The target is an AraC family transcriptional regulator from Eubacterium limosum, or possibly one domain of it. Its site is a stretch of helical surface with neighboring loops and strands, mixing aromatic, aliphatic and polar side chains.

Target sequence: MHYEITELSPRTITGITARNNNFSPGSAEVIGGLWQQLYNGVYLGIPDKVNSRTIALYNHYESDEKGDYDITVGCETAPSAPLPQGLSVQTIPGGRYARFRVQGDVQSAVTDFWQALWQLPLDRRFEADFEEYTGTDPQNMTIDIYISLR

Starting design, a 66-residue minibinder: RLFFYFIRVLRKIEELEEAGASDEEIERVMDEFESYFLERAPDPEEVEEIRSHFESIREAFRKRRR

In silico complex, binder last:
Amino acid sequence: MHYEITELSPRTITGITARNNNFSPGSAEVIGGLWQQLYNGVYLGIPDKVNSRTIALYNHYESDEKGDYDITVGCETAPSAPLPQGLSVQTIPGGRYARFRVQGDVQSAVTDFWQALWQLPLDRRFEADFEEYTGTDPQNMTIDIYISLR
Amino acid sequence: RLFFYFIRVLRKIEELEEAGASDEEIERVMDEFESYFLERAPDPEEVEEIRSHFESIREAFRKRRR
Repeated sequence: MHYEITELSPRTITGITARNNNFSPGSAEVIGGLWQQLYNGVYLGIPDKVNSRTIALYNHYESDEKGDYDITVGCETAPSAPLPQGLSVQTIPGGRYARFRVQGDVQSAVTDFWQALWQLPLDRRFEADFEEYTGTDPQNMTIDIYISLR
Repeated sequence: RLFFYFIRVLRKIEELEEAGASDEEIERVMDEFESYFLERAPDPEEVEEIRSHFESIREAFRKRRR
């Protein structure tokens, strides 16, 4: 897999958050349910979006990919954005990230990425990892995936 | 599944709002999108999902205009 090392400034994400674990029954439905809520109308209710891209943020890891984590689905917002009832605000910390660019069908491309990532000898920090979605065609999206590094 | 296809609708609504389109024009565009998805629905379960989704989008849109 090809990636570039980059350094990011902190970013603010507003969205819907749930606690998840990849080895629990129904873990895929937790993530899918957040996306469903976003596109059923929550997207329109996120104030002060800095752009139209959607973000899936994985943070607050208990340990590594085998433990519990928070998943937030939403958008980047101004740091001063108000927080509507029922939504949460998260911070993507500044620091070093491996940036991967994934293109194709949104459902399979993201799944295939994570399966490949778990086999890659990458020095992961397990602090904040996120997917940033560009475009409107789910069969041909561009997804930038950032993996936090030590 | 279908929710990723709906990003086009949400993006278009925002685009029209930024361009100063009337509420009537935006509602008409939502109706056009709904018809597009309904014509391509393979079974009654997806028809109901599409209708429920557009009801939710309309409600969210109208709430913002109050």

The binder's first helix lies across target Trp35, Tyr39, Tyr43 and the loop from Thr136 to Gln139, while its third helix meets target Asn40, Gly41 and Leu44. Every structure and binding effect here is inferred by computation, and none is observed. Each trial makes swaps in the working design, the best binder so far.

Trial 1 is F3I+L10R. Binder Phe3 rests on target Gln36, and binder Leu10 on target Tyr39, Tyr43 and Leu44. Grafting the pair onto the working design is predicted to loosen its grip greatly. No reliable pose emerges, and the swaps are dropped. A charged arginine probably suits that hydrophobic patch poorly, though losing the phenylalanine ring may also matter.

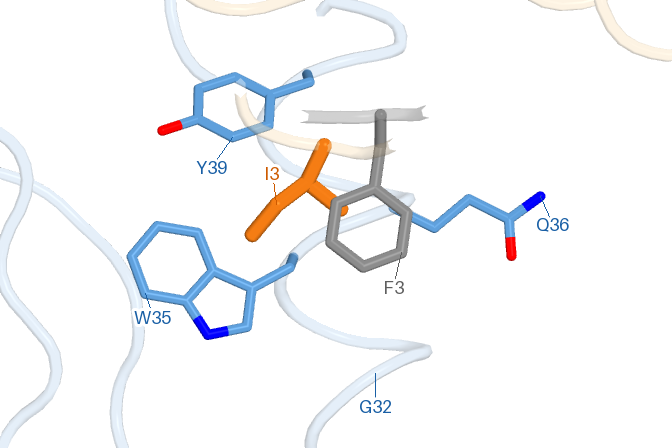
F3I near target Gly32, Trp35, Gln36 and Tyr39, laid onto the earlier pose, with the old side chain gray, the new one orange and target residues blue. In every panel, a dashed line is a polar contact in that particular model; the text counts only contacts that most of the models share.

Trial 2 is L10R+R64Q. It replaces the same leucine along with binder Arg64, which lies against target Leu44 and hydrogen-bonds to its backbone. The variant's modelled grip is far looser than before, again without a dependable pose. L10R is common to both losses, making a buried charge the likely cause, although it is never tested alone.

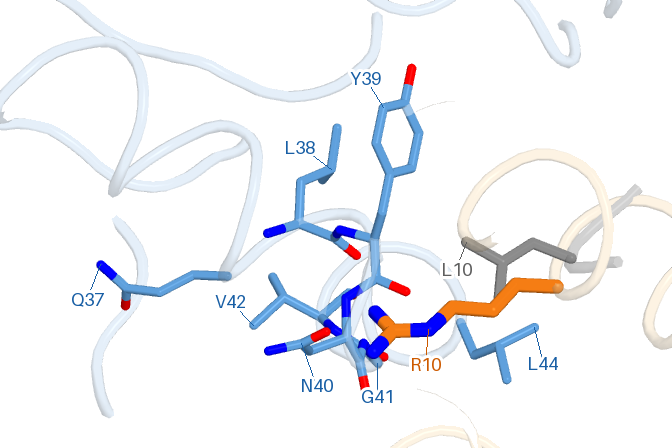
L10R, laid onto the earlier pose, near target Tyr39, Asn40 and Leu44.

Trial 3 is R1P+R64I. Binder Arg1 only grazes target Gln107, while binder Arg64 holds target Leu44. Against the working design, the pair is predicted to leave binding about unchanged, so it is not kept. The proline settles on target Gln107 and the isoleucine on target Leu44 and Gly45. This added packing may offset the lost hydrogen bond.

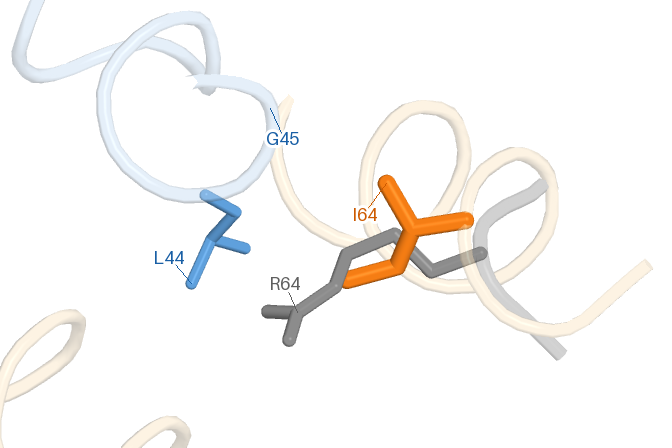
R64I beside target Leu44 and Gly45.

Trial 4 is F4W+R11L. Binder Phe4 sits among target Trp35, Tyr39, Val106 and Pro138, and binder Arg11 lies on target Ser52 and Thr136. The variant is predicted to bind much better and becomes the working design. The tryptophan keeps the old contacts and also reaches target Tyr133, while the leucine turns to target Tyr43. A larger ring plausibly fills the hydrophobic pocket more completely, and leucine suits an aromatic neighbor, but their contributions cannot be separated.

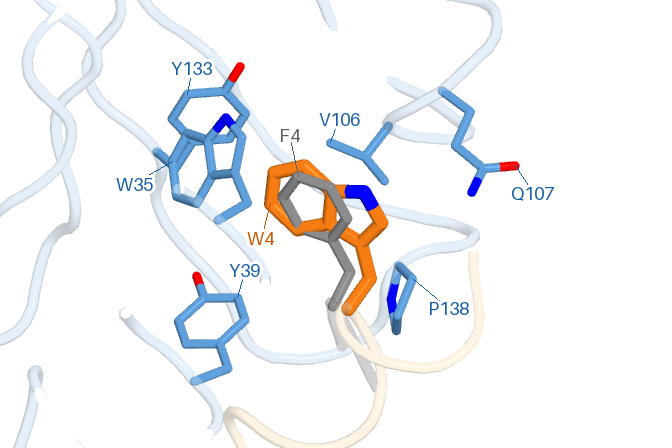
F4W among target Trp35, Tyr39, Val106, Gln107, Tyr133 and Pro138.

Trial 5 is H53L+I57N. Both old residues hydrogen-bond to target Asn40, binder Ile57 doing so backbone to backbone. Relative to the working design, the pair hardly alters the computed association and is set aside. The leucine rests on target Asn40, and the asparagine bonds to the target's Tyr39 backbone and touches its Leu44. Binder Ser56 picks up a bond to target Asn40, while binder Leu11 leaves target Tyr43. The new bonds seem to compensate for the old.

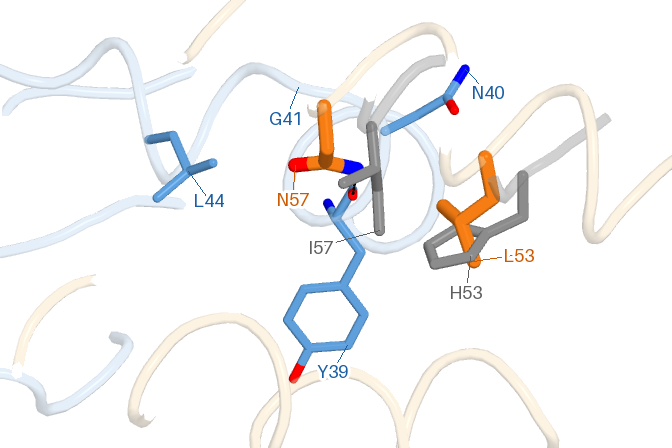
I57N and H53L near target Tyr39, Asn40, Gly41 and Leu44.

Trial 6 is F3Y+Y5K. Binder Phe3 now touches target Trp35, Gln36 and Tyr39, while binder Tyr5 covers target Pro138 and hydrogen-bonds to target Gln139. Grafting these swaps onto the working design loosens its predicted grip. The new tyrosine keeps the phenylalanine's contacts, but the lysine scarcely reaches target Pro138, and binder Arg8 loses its bond to the target's Thr136 backbone. The likelier cost is Y5K, since a flexible lysine replaces a flat ring against proline poorly.

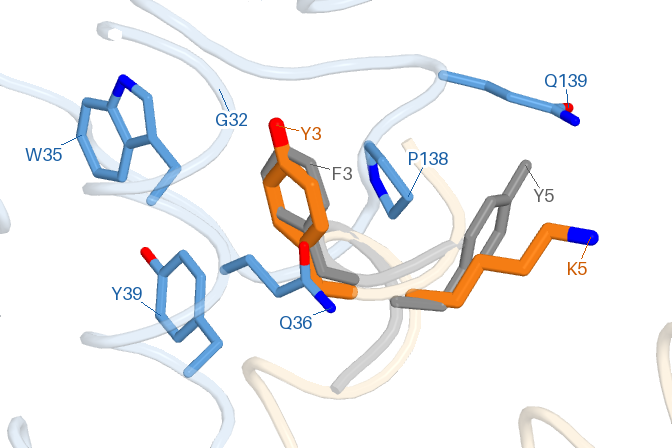
F3Y and Y5K with target Gly32, Trp35, Gln36, Tyr39, Pro138 and Gln139.

Trial 7 is L10A, at the leucine touching target Tyr39, Tyr43 and Leu44. The variant's computed grip is about as tight as before, and the leucine stays. Alanine still meets both tyrosines, and binder Ile57 takes up contact with target Leu44. Binder Phe3 shifts from target Tyr39 toward target Gly32. Together with the arginine variants, this suggests that being nonpolar matters more here than being large.

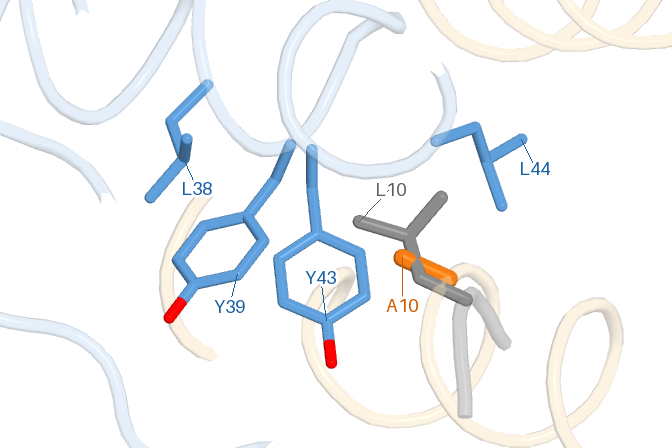
L10A near target Leu38, Tyr39, Tyr43 and Leu44.

Trial 8 is I57E. The backbone of binder Ile57 bonds to that of target Asn40. Against the working design, the swap is predicted to make a far poorer binder, and no trustworthy pose is found. Since neutral asparagine was tolerated alongside H53L, the problem is probably charge: a carboxylate would have to shed water close to the target's backbone carbonyls.

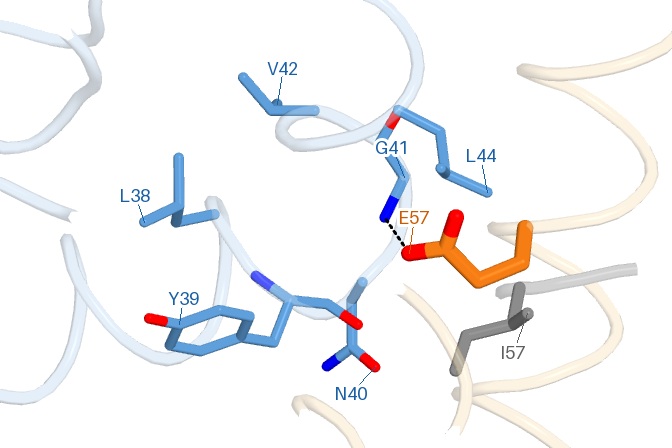
I57E near target Tyr39, Asn40, Gly41 and Leu44.

Trial 9 is F61Y, where binder Phe61 just brushes target Leu44. The variant is expected to bind about as well and is not adopted. Tyrosine makes the same glancing contact, and binder Phe3 slips off target Tyr39. The added hydroxyl apparently finds no partner at this edge.

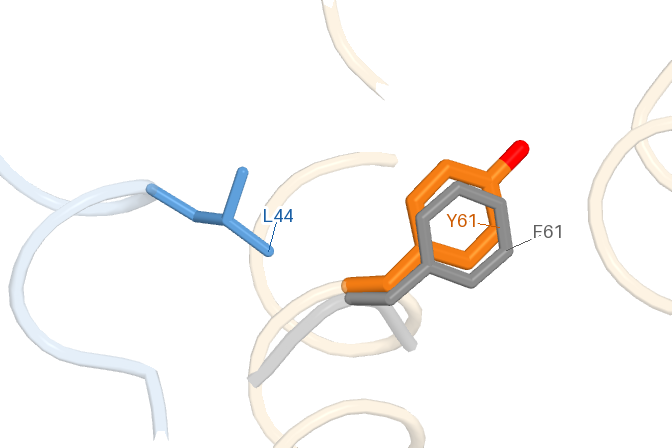
F61Y beside target Leu44.

Trial 10 is E14F+H53Q. Binder Glu14 touches target Tyr43 and Leu44 and forms a salt bridge with target Lys49, while binder His53 bonds to target Asn40. Relative to the working design, the pair weakens the modelled association. The phenylalanine lies on target Lys49, Asn51 and Ser52, and binder Leu11 loses target Tyr43. The glutamine keeps the bond to target Asn40 and adds one to the target's Tyr39 backbone, so the missing salt bridge is the more plausible cost.

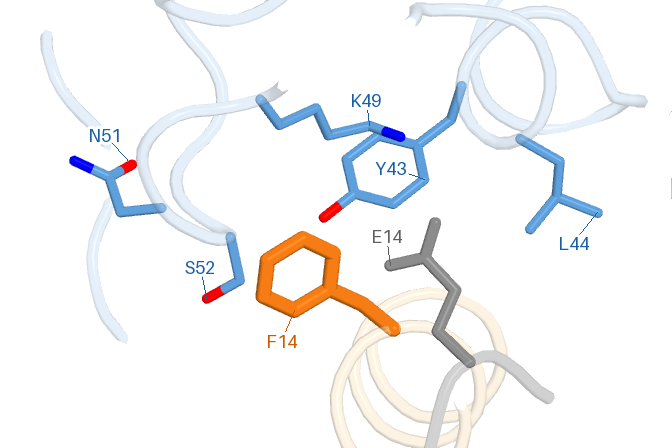
E14F with target Tyr43, Leu44, Lys49, Asn51 and Ser52.

Trial 11 is S56T, where binder Ser56 rests on target Asn40. Grafting it onto the working design is predicted to loosen the grip sharply. Threonine touches the same residue, so the contacts do not explain the loss. Its branched side chain may crowd a close approach or sit less comfortably in the helix.

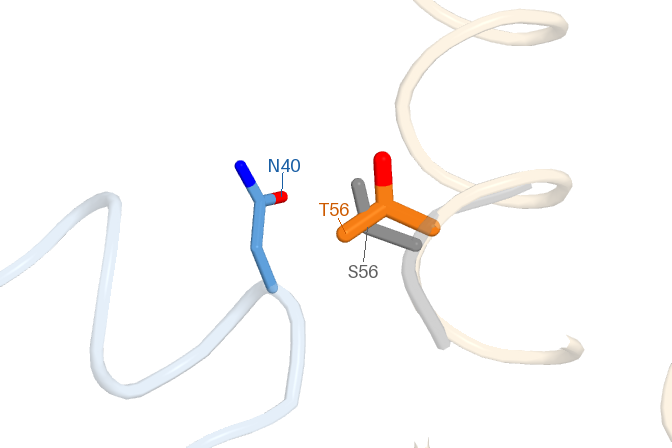
S56T beside target Asn40.

Trial 12 is L11I+E14D. Binder Leu11 touches target Tyr43, and binder Glu14 touches target Tyr43 and Leu44 while pairing with target Lys49. The variant's predicted grip is much the same as before, and neither swap is kept. The isoleucine moves to target Ser52, the aspartate retains only the salt bridge, and binder Arg8 loses its bond to target Thr136. The acid's charge seems to count for more than its packing.

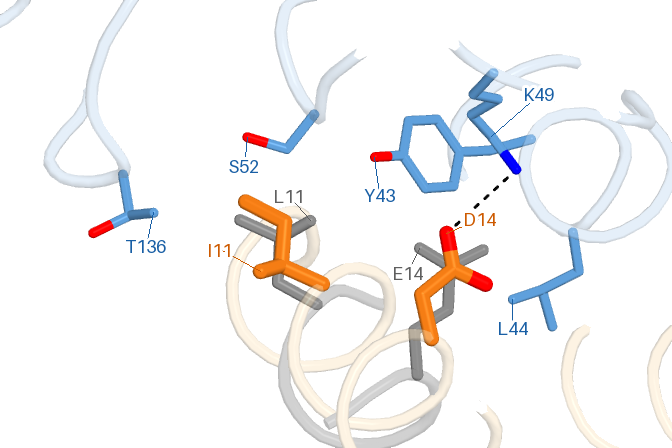
E14D and L11I near target Tyr43, Leu44, Lys49, Ser52 and Thr136.

Trial 13 is R1P+F3Y. Binder Arg1 grazes target Gln107, and binder Phe3 lies on target Trp35, Gln36 and Tyr39. Against the working design, the pair is predicted to give a better binder, and it is carried forward. Proline rests on target Gln107, and tyrosine keeps the ring contacts while bonding to the target's Gly32 backbone. Binder Trp4 gains a bond to target Gln107 and contact with target Met141, though binder Arg8 loses its bond to target Thr136. Neither swap brought a gain in its earlier pairing, so they may help jointly by reseating the start of the helix.

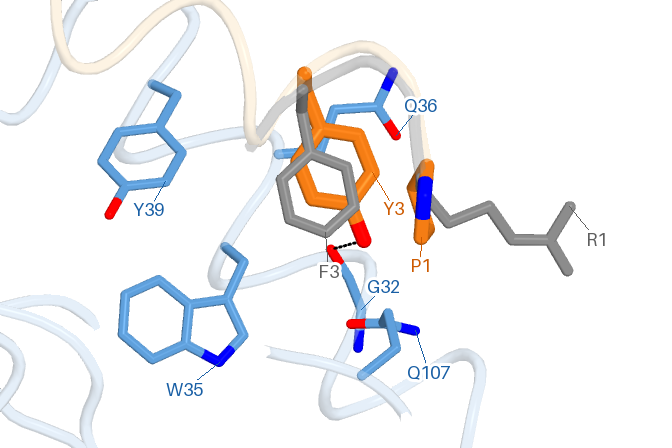
F3Y and R1P with target Gly32, Trp35, Gln36, Tyr39 and Gln107.

Trial 14 is E14N+H53F. Binder Glu14 still contacts target Tyr43, Leu44 and Lys49, and binder His53 touches and bonds to target Asn40. The variant is predicted to bind far worse, with no convincing pose. Asparagine cannot form the salt bridge, and phenylalanine offers bulk without a hydrogen-bonding group. Either change could be responsible.

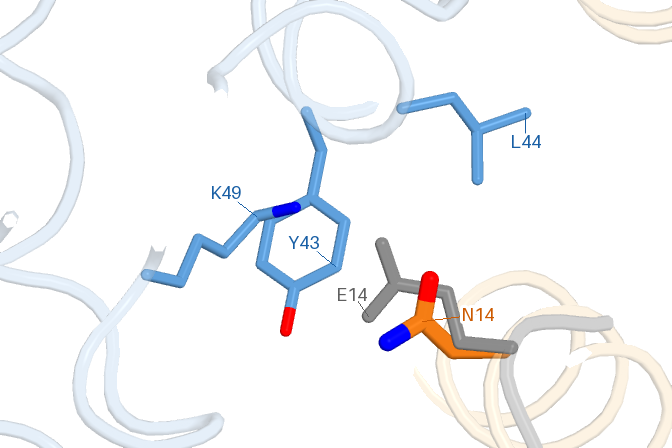
E14N, laid onto the earlier pose, near target Tyr43, Leu44 and Lys49.

Trial 15 is E17D, at a binder glutamate with no lasting target contact. Relative to the working design, it strengthens the computed association and is kept. The aspartate has no steady contact either. Binder Glu14 trades its packing on target Tyr43 and Leu44 for a hydrogen bond to that tyrosine, and binder Ala60 gains target Leu44. The effect appears indirect, and its cause is unclear.

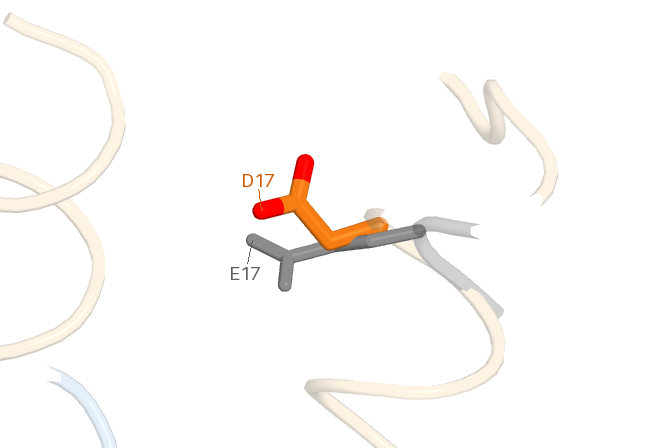
E17D, with no target residue close enough to be drawn.

Trial 16 is Y3L+A60H. Binder Tyr3 bonds to the target's Gly32 backbone and also lies on target Trp35, Gln36 and Tyr39, while binder Ala60 meets target Gly41 and Leu44. Grafting the pair onto the working design greatly loosens its modelled grip, leaving the pose unresolved. Leucine gives up both ring and hydroxyl, and histidine brings a polar ring to a nonpolar contact. Their effects cannot be told apart.

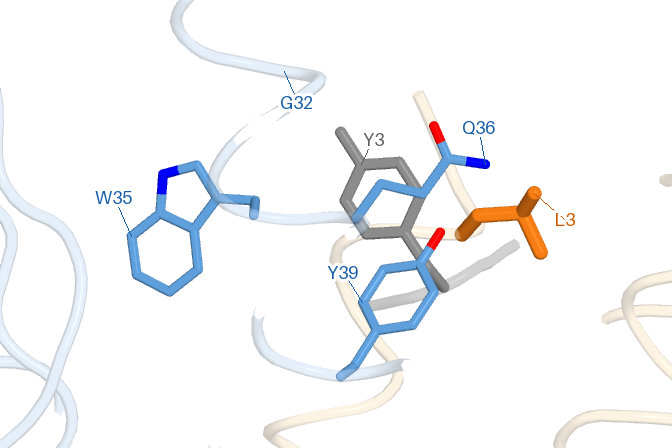
Y3L near target Gly32, Trp35, Gln36 and Tyr39.

Trial 17 is I7H+H53S. Binder Ile7 touches target Tyr39 and Thr136, and binder His53 touches and bonds to target Asn40. The variant's predicted grip is tighter than before, and it becomes the working design. The new histidine keeps the isoleucine's contacts, adds target Tyr43 and bonds to the target's Ser52 backbone. The serine preserves the bond to target Asn40. Binder Arg8 regains its bond to target Thr136, while binder Glu14 loses its bond to target Tyr43. A ring that both packs and hydrogen-bonds plausibly suits this partly polar spot, though the smaller serine may contribute too.

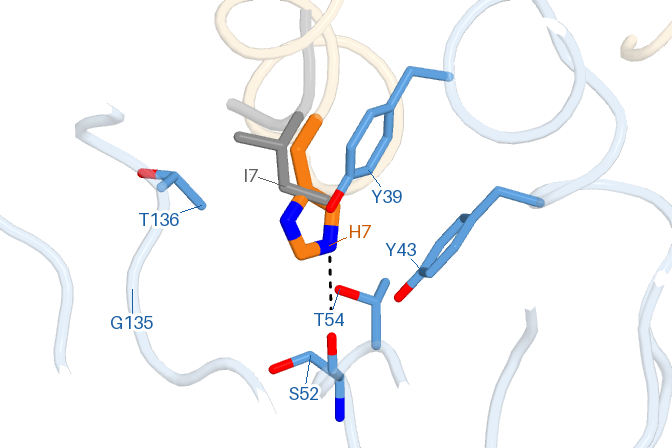
I7H among target Tyr39, Tyr43, Ser52, Thr54, Gly135 and Thr136.

Trial 18 is A60W, where binder Ala60 meets target Gly41 and Leu44. Against the working design, it is predicted to leave binding essentially unchanged, so alanine stays. Tryptophan extends to target Val42 and Gly45, and binder Ser56 bonds to the target's Asn40 backbone, without net benefit. There appears to be room here, so bulk alone is unlikely to explain the loss with Y3L+A60H.

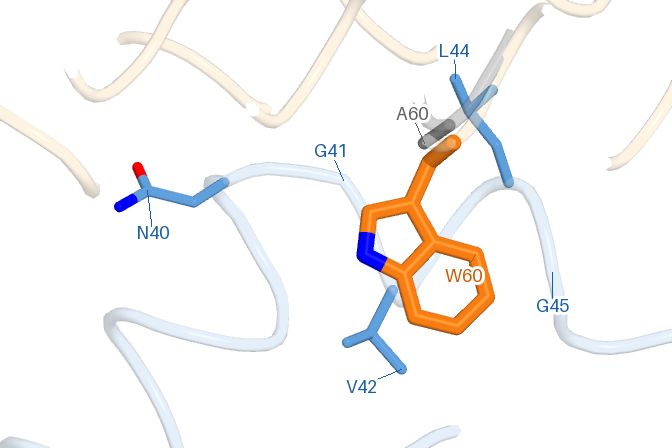
A60W with target Asn40, Gly41, Val42, Leu44 and Gly45.

Trial 19 is P1G+F6V. Binder Pro1 rests on target Gln107, and binder Phe6 makes only slight contact with target Tyr39 and Asn40. The variant is expected to bind far worse. Glycine loses steady contact, while valine meets target Tyr39. Binder Leu11 and Glu14 gain packing, but binder Tyr3 and Tyr5 lose their hydrogen bonds and binder Arg64 its packing on target Leu44. A flexible glycine and a helix-disfavoring valine may together unsettle the start of the helix.

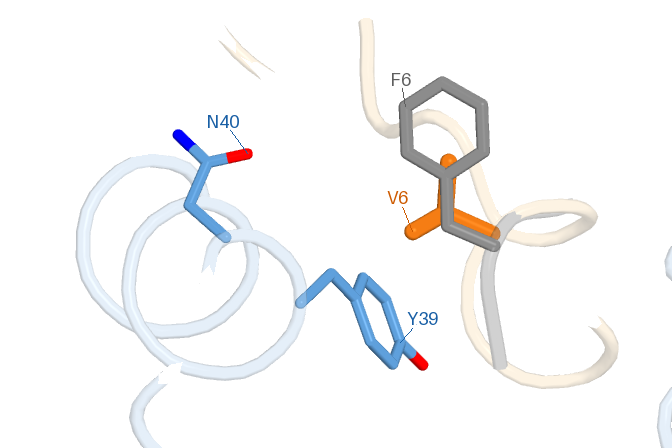
F6V near target Tyr39 and Asn40.

The best design overall comes from trial 17 and carries R1P+F3Y+F4W+I7H+R11L+E17D+H53S. It has a confidently modelled interface and is predicted to bind far better than the start.

Final sequence: PLYWYFHRVLLKIEELDEAGASDEEIERVMDEFESYFLERAPDPEEVEEIRSSFESIREAFRKRRR

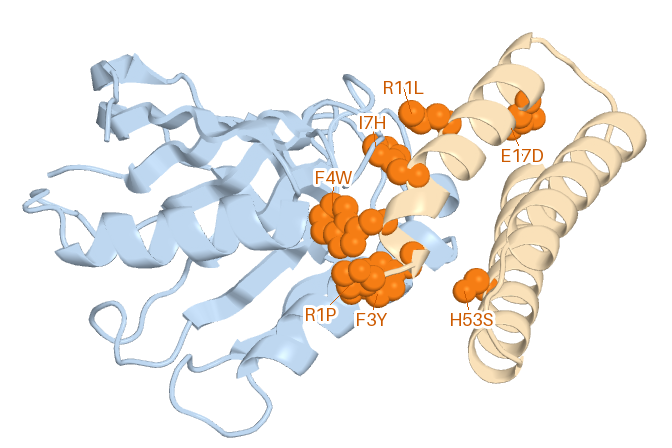
The final complex, with the target pale blue, the binder pale orange and the side chains that differ from the start as orange spheres.

The predictions favor a first helix rich in rings, although most of the evidence comes from paired swaps. Binder Trp4 fills the pocket formed by target Trp35, Tyr39, Val106, Tyr133 and Pro138. Binder Tyr3, Tyr5 and His7 each combine packing with a hydrogen bond, to target Gly32, Gln139 and Ser52 respectively. Binder positions 10 and 11 suit nonpolar side chains against target Tyr43, and position 14 suits an acid facing target Lys49. Binder Pro1 is favored alongside Tyr3, and Asp17 helps for reasons the contacts leave open.

On the third helix, the predictions favor serines at binder positions 53 and 56 and an uncharged residue at 57, all close to target Asn40. Extra bulk at 60 and a hydroxyl at 61 bring no computed gain. The clearest things to avoid are glutamate at 57 and threonine at 56, each costly on its own. Paired swaps also argue against arginine at 10, removing the rings at 3 or 5, neutralizing position 14, and combining glycine at 1 with valine at 6.